# Mutations in a minibinder against excinuclease ABC subunit A

The target was excinuclease ABC subunit A from Gammaproteobacteria.

Target sequence: MYDAHAAIERGLSEGILDGSVSFYFGDSEHPEVLEKMGPVQSNKKTNAFNKTDAEACEWAFLGAMKALQARAKQAGANAVINIKSNYRNKEVSDNNRFECGAGTLMAGTAIKGTLAKIR

Starting binder sequence: QIYKFEQLIDAIVEAKVKGGKTKKYQVISLDDSFEDDVMVKLLDLETGKYEYITLDLFYEGLDKEDLKVLELFN

Predicted structure:
Amino acid sequence: MYDAHAAIERGLSEGILDGSVSFYFGDSEHPEVLEKMGPVQSNKKTNAFNKTDAEACEWAFLGAMKALQARAKQAGANAVINIKSNYRNKEVSDNNRFECGAGTLMAGTAIKGTLAKIR
Amino acid sequence: QIYKFEQLIDAIVEAKVKGGKTKKYQVISLDDSFEDDVMVKLLDLETGKYEYITLDLFYEGLDKEDLKVLELFN
């Protein structure tokens, strides 16, 4: 398991994420949900060339989060709530961490959640 | 250099991996049996085991020189 919030912070600082969509993991508290706008998921892979397992996994995760951000914006959502890992179709819910499979040549992660408008 | 995949069958490639190390692989085939991705099947020449990378990441590796072709046979 890898730190989701540290990865998101890096994504924001590097412009991979633009801050327009808020992300809530597991059963973390969030503002009132005004409208749930359906399930969303993204499965992403990235190369592991010249990378530690943690580095490769962070990049795969940020790729998935960027995809969730894009889907939220397209739907008019401002948040993705109840985010959990779904690597190899195994749901793992953690408020702070994500699951990732790291190999010699590539890493992969799978992320799912619910698109929402929150207050 | 842009290679068509057919040119790369049986080729020996070298990959930059973690720890500043490199590993050599033989390109075996494409495997399109995976749900969402076409995979390149590689033989790890040190261990004799198969490893997989998506076709798009394989070509990205060649383009960025994180993979390089050492020998061609086609």
């Amino acid at each position: 398991m890898y730190d989701a919030h540290a990865a998101i912070e890096r994504g924001l600082s590097e412009g991979i994420l633009d801050g327009s969509v808020s992300f809530y993991f597991g059963d973390s508290e969030h503002p009132e949900v005004l409208e749930k706008m359906g399930p969303v998921q993204s499965n992403k892979k990235t190369n592991a060339f010249n990378k530690t397992d943690a580095e490769a996994c962070e990049w795969a995760f940020l790729g998935a989060m960027k995809a969730l951000q894009a889907r939220a914006k397209q739907a008019g959502a401002n948040a993705v709530i109840n985010i959990k890992s779904n690597y190899r179709n195994k749901e793992v819910s953690d408020n702070n961490r994500f699951e990732c499979g790291a190999g010699t040549l590539m890493a992969g992660t799978a992320i799912k959640g619910t698109l929402a408008k929150i207050r | 250099q842009i290679y068509k995949f057919e040119q790369l069958i049986d080729a020996i490639v070298e990959a930059k991996v973690k720890g500043g190390k490199t590993k050599k692989y033989q390109v075996i085939s494409l495997d399109d049996s995976f749900e969402d991705d076409v995979m390149v099947k590689l033989l790890d020449l040190e261990t004799g085991k198969y490893e997989y990378i998506t076709l798009d990441l394989f070509y990205e590796g060649l383009d960025k020189e994180d993979l390089k072709v050492l020998e061609l046979f086609n």

All structures and effects on binding described here were computed, not measured.

## Round 1: A15L

The binder mutation A15L made the modelled interaction much weaker. A15, on the first strand, had only grazed target F49 and L105, and with leucine the binder could no longer be placed reliably. There may have been too little room for a larger side chain. The starting design remained the parent sequence.

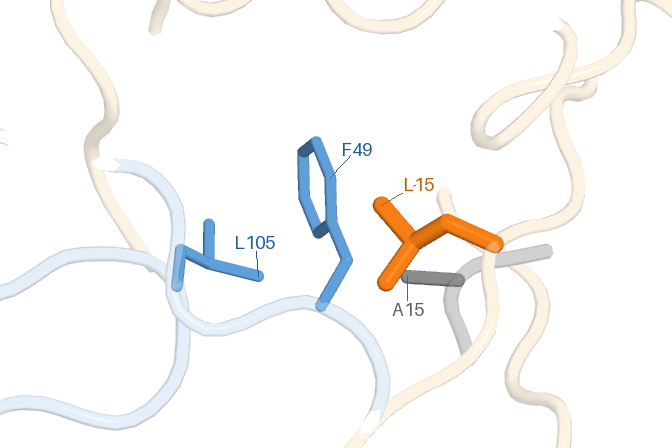
A15L beside target F49 and L105, with the old side chain in gray, the new one in orange and target residues in blue. These views use one predicted model apiece and draw its polar contacts as dashes; the text counts only contacts that most of the models share.

## Round 2: D36E

With D36E, the modelled interaction was essentially unchanged. Either acid at this loop position merely brushed target N43, so the extra methylene found no new partner. Binder L67 loosened against target F49, and the mutation was not kept.

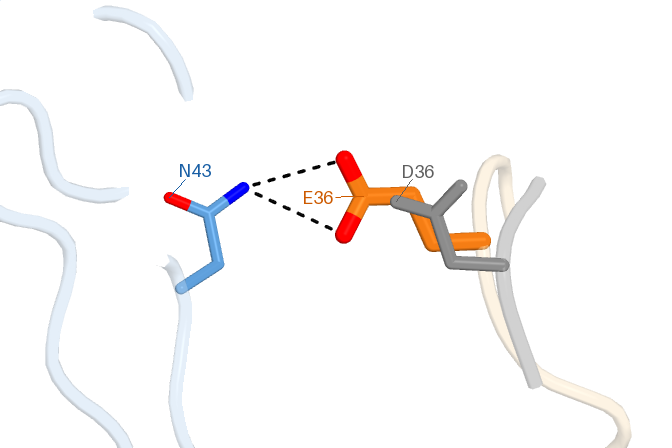
D36E near target N43.

## Round 3: L57F

L57F strengthened the modelled interaction. Like leucine, phenylalanine at this helix position lay against target K45, T46, N47 and M106. The ring may have covered that patch more fully, although binder T54 lost its packing with target M106. This variant became the parent sequence.

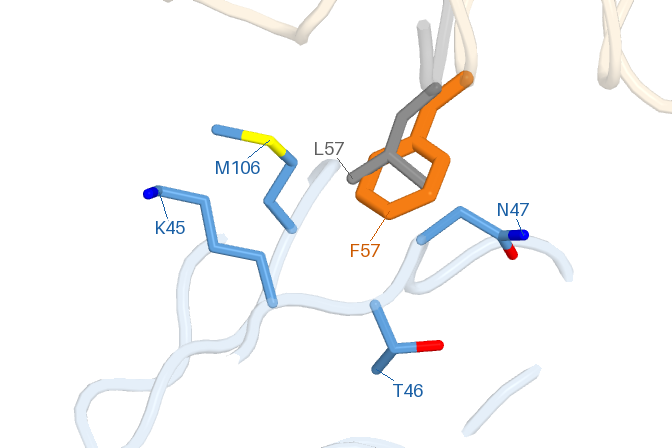
L57F with target K45, T46, N47 and M106.

## Round 4: Y25F, D37S, D66E and L67F

Combining Y25F, D37S, D66E and L67F left a far weaker modelled interaction and no dependable binding pose. In the parent sequence, Y25 had rested on target L105, D37 had formed a salt bridge with target K45, and L67 had skimmed target F49. D66 had packed against F49 and hydrogen-bonded to target N50. Serine could not have preserved the salt bridge, but no single mutation could be blamed, and the set was discarded.

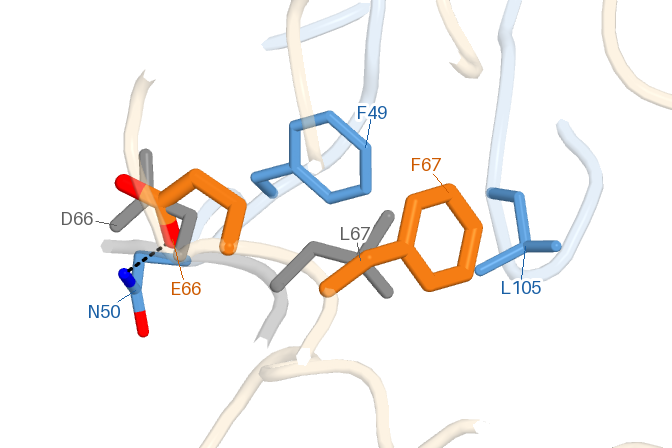
D66E and L67F with target F49, N50 and L105.

## Round 5: L42F, E51Y, F57M and L67M

The modelled interaction weakened sharply under L42F, E51Y, F57M and L67M. Only F57 had been firmly engaged, on the target patch around K45 and M106. L42 had lightly touched target L105, E51 target T104 and L105, and L67 target F49. The variant had no clear placement, leaving the individual effects unresolved, and was dropped.

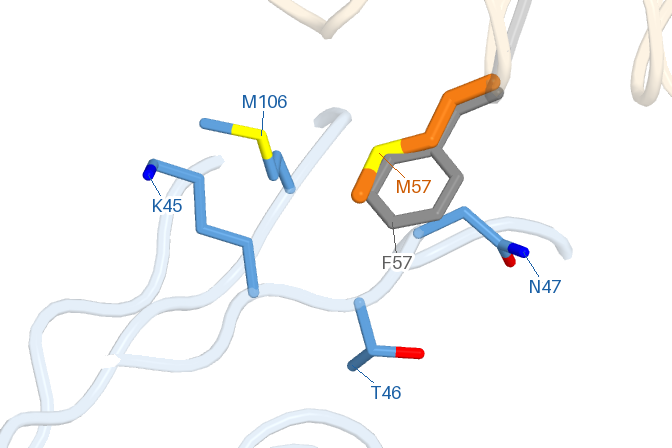
F57M with target K45, T46, N47 and M106.

## Round 6: F57W

F57W produced a much weaker modelled interaction. The packing of F57 against target K45, T46, N47 and M106 gave way to an uncertain pose. Since both leucine and phenylalanine had fitted, the larger indole probably exceeded the available space. F57 was retained.

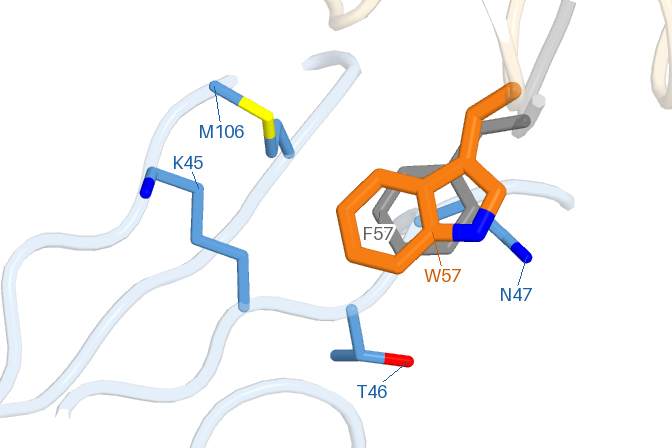
F57W with target K45, T46, N47 and M106.

## Round 7: L42K

After L42K, the modelled interaction was far weaker, with no reliable pose. L42, on the third strand, had made only glancing contact with target L105. A charge may have been unwelcome beside that nonpolar residue or disturbed the binder's own packing. The leucine stayed.

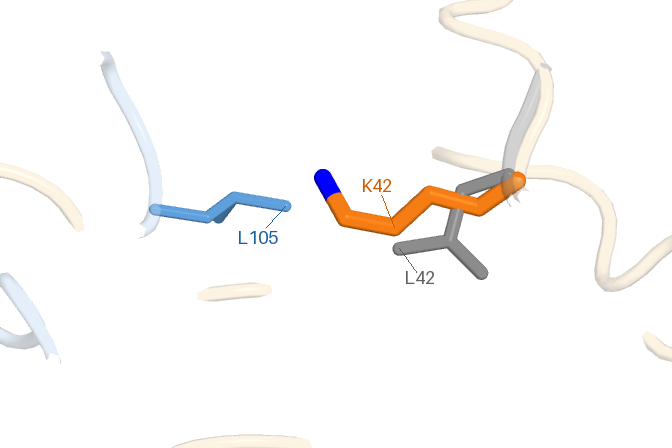
L42K near target L105, with the variant laid onto the earlier design's pose.

## Round 8: K18T, Y25H, D37H and M39Y

Together, K18T, Y25H, D37H and M39Y greatly weakened the modelled interaction. Binder K18 and D37 had formed salt bridges with target D53 and K45, respectively, while Y25 had lain on target L105 and M39 on target M106. Removing charge pairs while reshaping the nonpolar contacts plausibly explained the lack of a settled pose, though the effects could not be separated. None was carried forward.

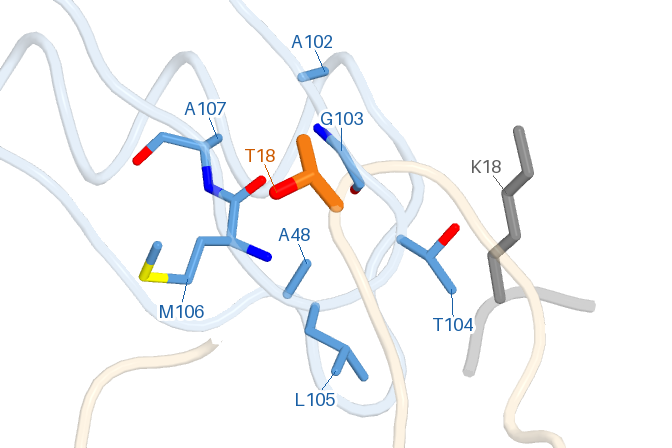
K18T with target A48 and A102 through A107, with the variant laid onto the earlier design's pose.

## Round 9: E60H

E60H left the modelled interaction about as strong as before. Glutamate at this helix position had hydrogen-bonded to target N47, which histidine only grazed. Binder T54 meanwhile regained its packing on target M106, so the hydrogen bond was either dispensable or compensated. The parent sequence was unchanged.

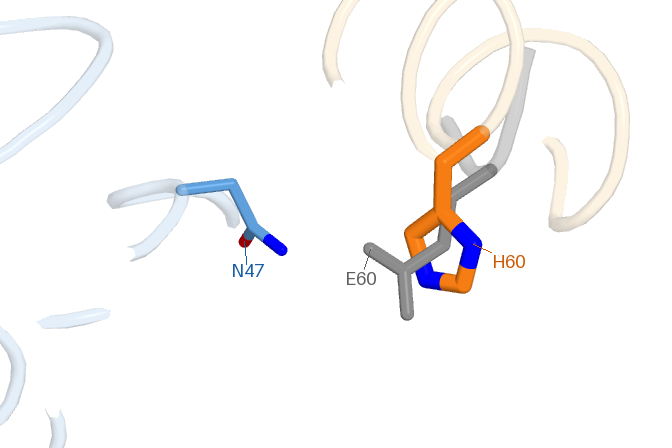
E60H beside target N47.

## Round 10: E51R

A weaker modelled interaction followed E51R. On the fourth strand, glutamate had lightly touched target T104 and L105, whereas arginine brushed only L105. So small a contact change explained little, though the charge reversal may have mattered. E51 was kept.

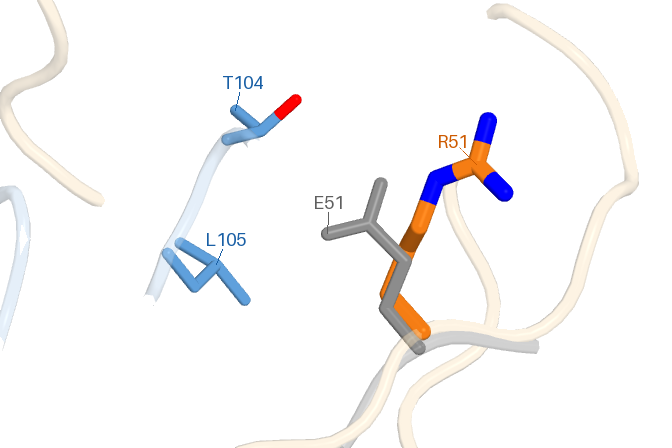
E51R near target T104 and L105.

## Round 11: V17Y

With V17Y, the modelled interaction became much weaker. The compact valine on the first strand had sat against target T104, but the tyrosine variant had no trustworthy pose. The ring may have crowded the target loop, and the mutation was rejected.

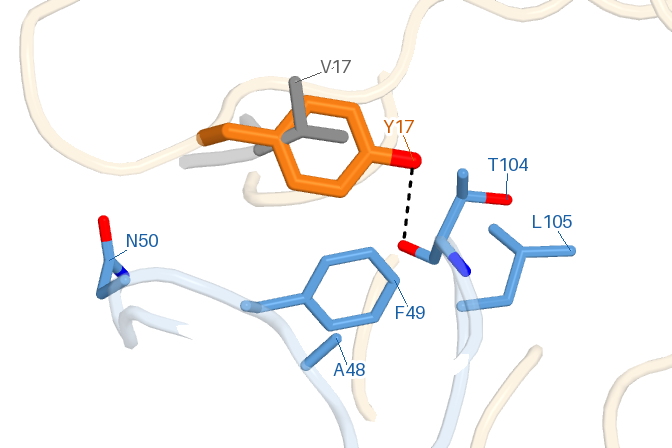
V17Y with target A48, F49, N50, T104 and L105.

## Round 12: Y25F

Y25F on its own made the modelled interaction stronger. The ring, on the second strand, still rested on target L105. Binder E51 gained hydrogen bonds to target T104, including its backbone, and binder M39 gained packing on target K45. In exchange, binder V17 lost its packing on T104 and binder K18 its salt bridge with target D53. Removing the hydroxyl perhaps suited the nonpolar leucine and let neighbouring residues resettle. The result suggested that the loss in round 4 had involved the other mutations. This variant became the parent sequence.

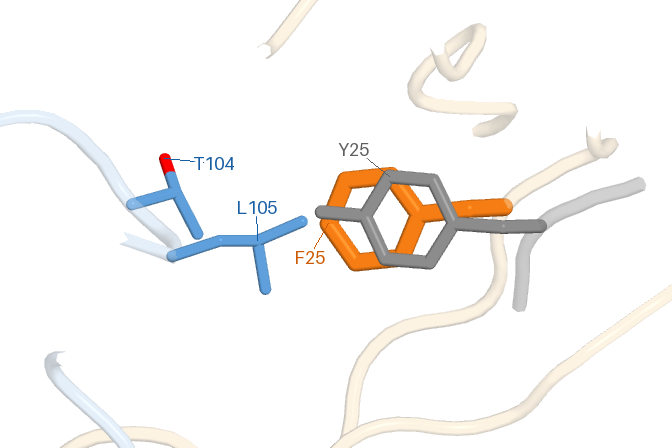
Y25F with target T104 and L105.

## Round 13: K16T, K23Q, F25A and T54Y

The set K16T, K23Q, F25A and T54Y weakened the modelled interaction severely and left the pose undefined. K16 had packed against target N50 and shared a backbone hydrogen bond with it. K23 had lain on target T104 and F25 on target L105, while T54 had skimmed target K45 and M106. Loss of the ring was one plausible cause but was not isolated. The set was discarded.

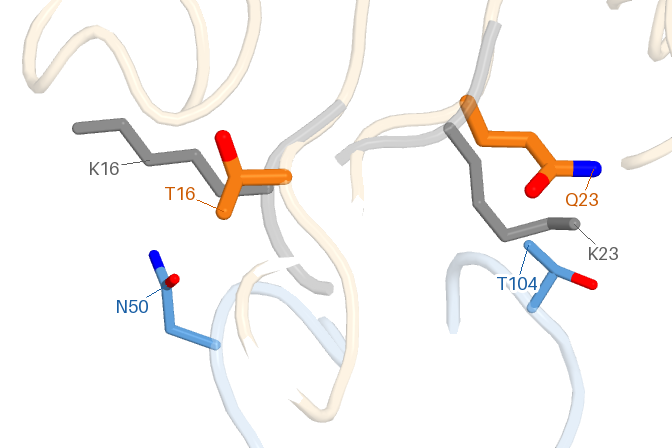
K16T and K23Q with target N50 and T104.

## Round 14: K16N, D56E, F57L and K64E

K16N, D56E, F57L and K64E jointly yielded a stronger modelled interaction. N16 kept the backbone hydrogen bond to target N50 without the lysine's packing, and L57 covered target K45, T46 and M106 but no longer N47. Helix positions 56 and 64 made no lasting target contact before or after. Elsewhere, binder K18 recovered its salt bridge with target D53, and binder I53 packed on target M106 again. Those gains may have outweighed the losses, but no single mutation could be credited. All four entered the parent sequence.

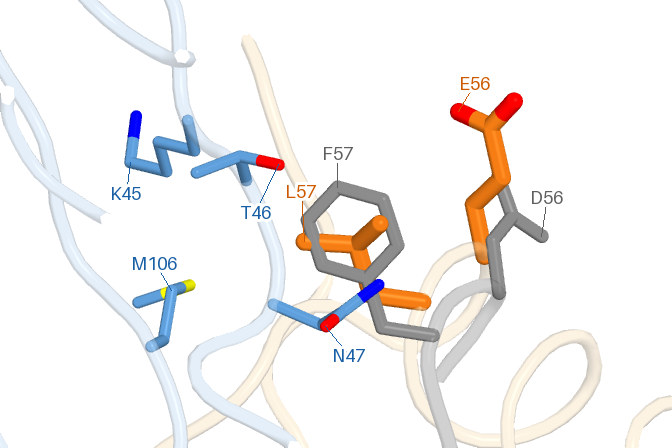
F57L and D56E with target K45, T46, N47 and M106.

## Round 15: D66N

D66N made no appreciable difference to the modelled interaction. Like aspartate, asparagine in this loop packed against target F49 and hydrogen-bonded to target N50, suggesting that shape and hydrogen bonding mattered more than charge. D66 was retained.

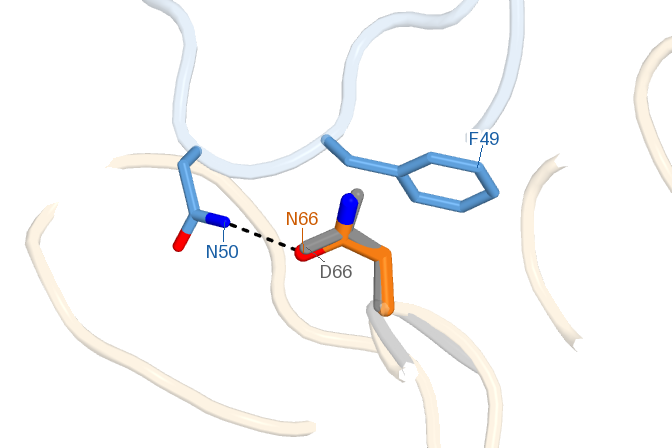
D66N with target F49 and N50.

## Round 16: D36E

In the updated parent sequence, D36E again left the modelled interaction essentially level. Both side chains made only marginal contact with target N43, and the mutation was not adopted.

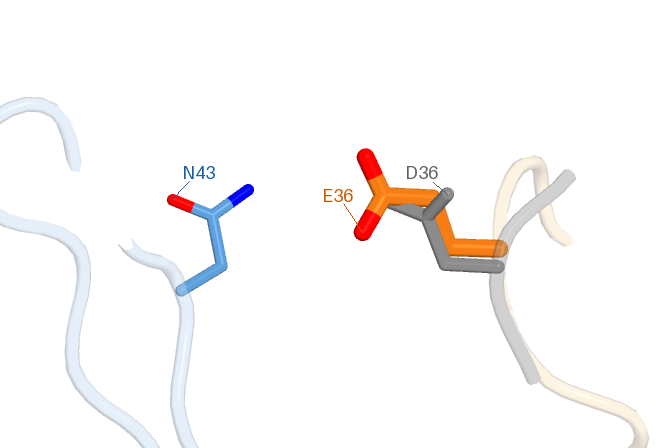
D36E near target N43.

## The resulting design

The round 14 variant was the best overall, with a confidently modelled interface and much stronger predicted binding than the starting design. It carried K16N, Y25F, D56E and K64E, position 57 having returned to leucine.

Final binder sequence: QIYKFEQLIDAIVEANVKGGKTKKFQVISLDDSFEDDVMVKLLDLETGKYEYITLELFYEGLDEEDLKVLELFN

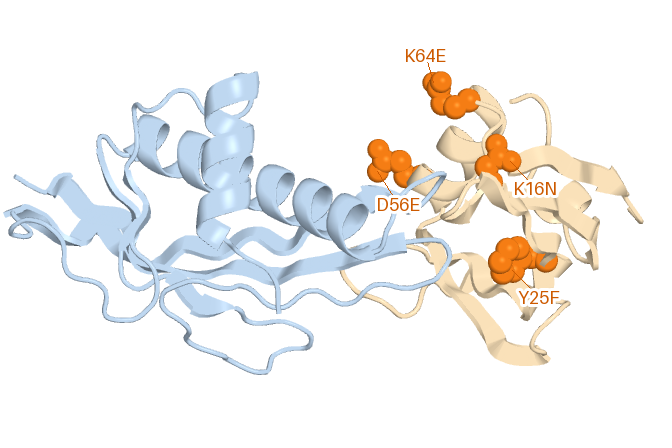
The whole final complex, with the target in pale blue, the binder in pale orange and side chains differing from the start as orange spheres.

## What the predictions favored

The predictions favored nonpolar cover over target F49, L105 and M106, supplied by binder F25, M39, I53, L57 and L67. Position 25 did better with phenylalanine than tyrosine. Position 57 accepted either leucine or phenylalanine, with phenylalanine ahead in the only isolated comparison.

Around this core, the best model paired binder K18 with target D53 and binder D37 with target K45. Target T104 received hydrogen bonds from binder E51 and packing from binder K23. Target N50 bonded to the backbone of binder position 16 and to position 66, where aspartate and asparagine served about equally. Positions 36 and 60 tolerated the substitutions tried.

The predictions argued against added bulk in the form of leucine at 15, tyrosine at 17 or tryptophan at 57, and against the positive charges of lysine at 42 and arginine at 51. A residue that scarcely touched the target was therefore not necessarily free to change.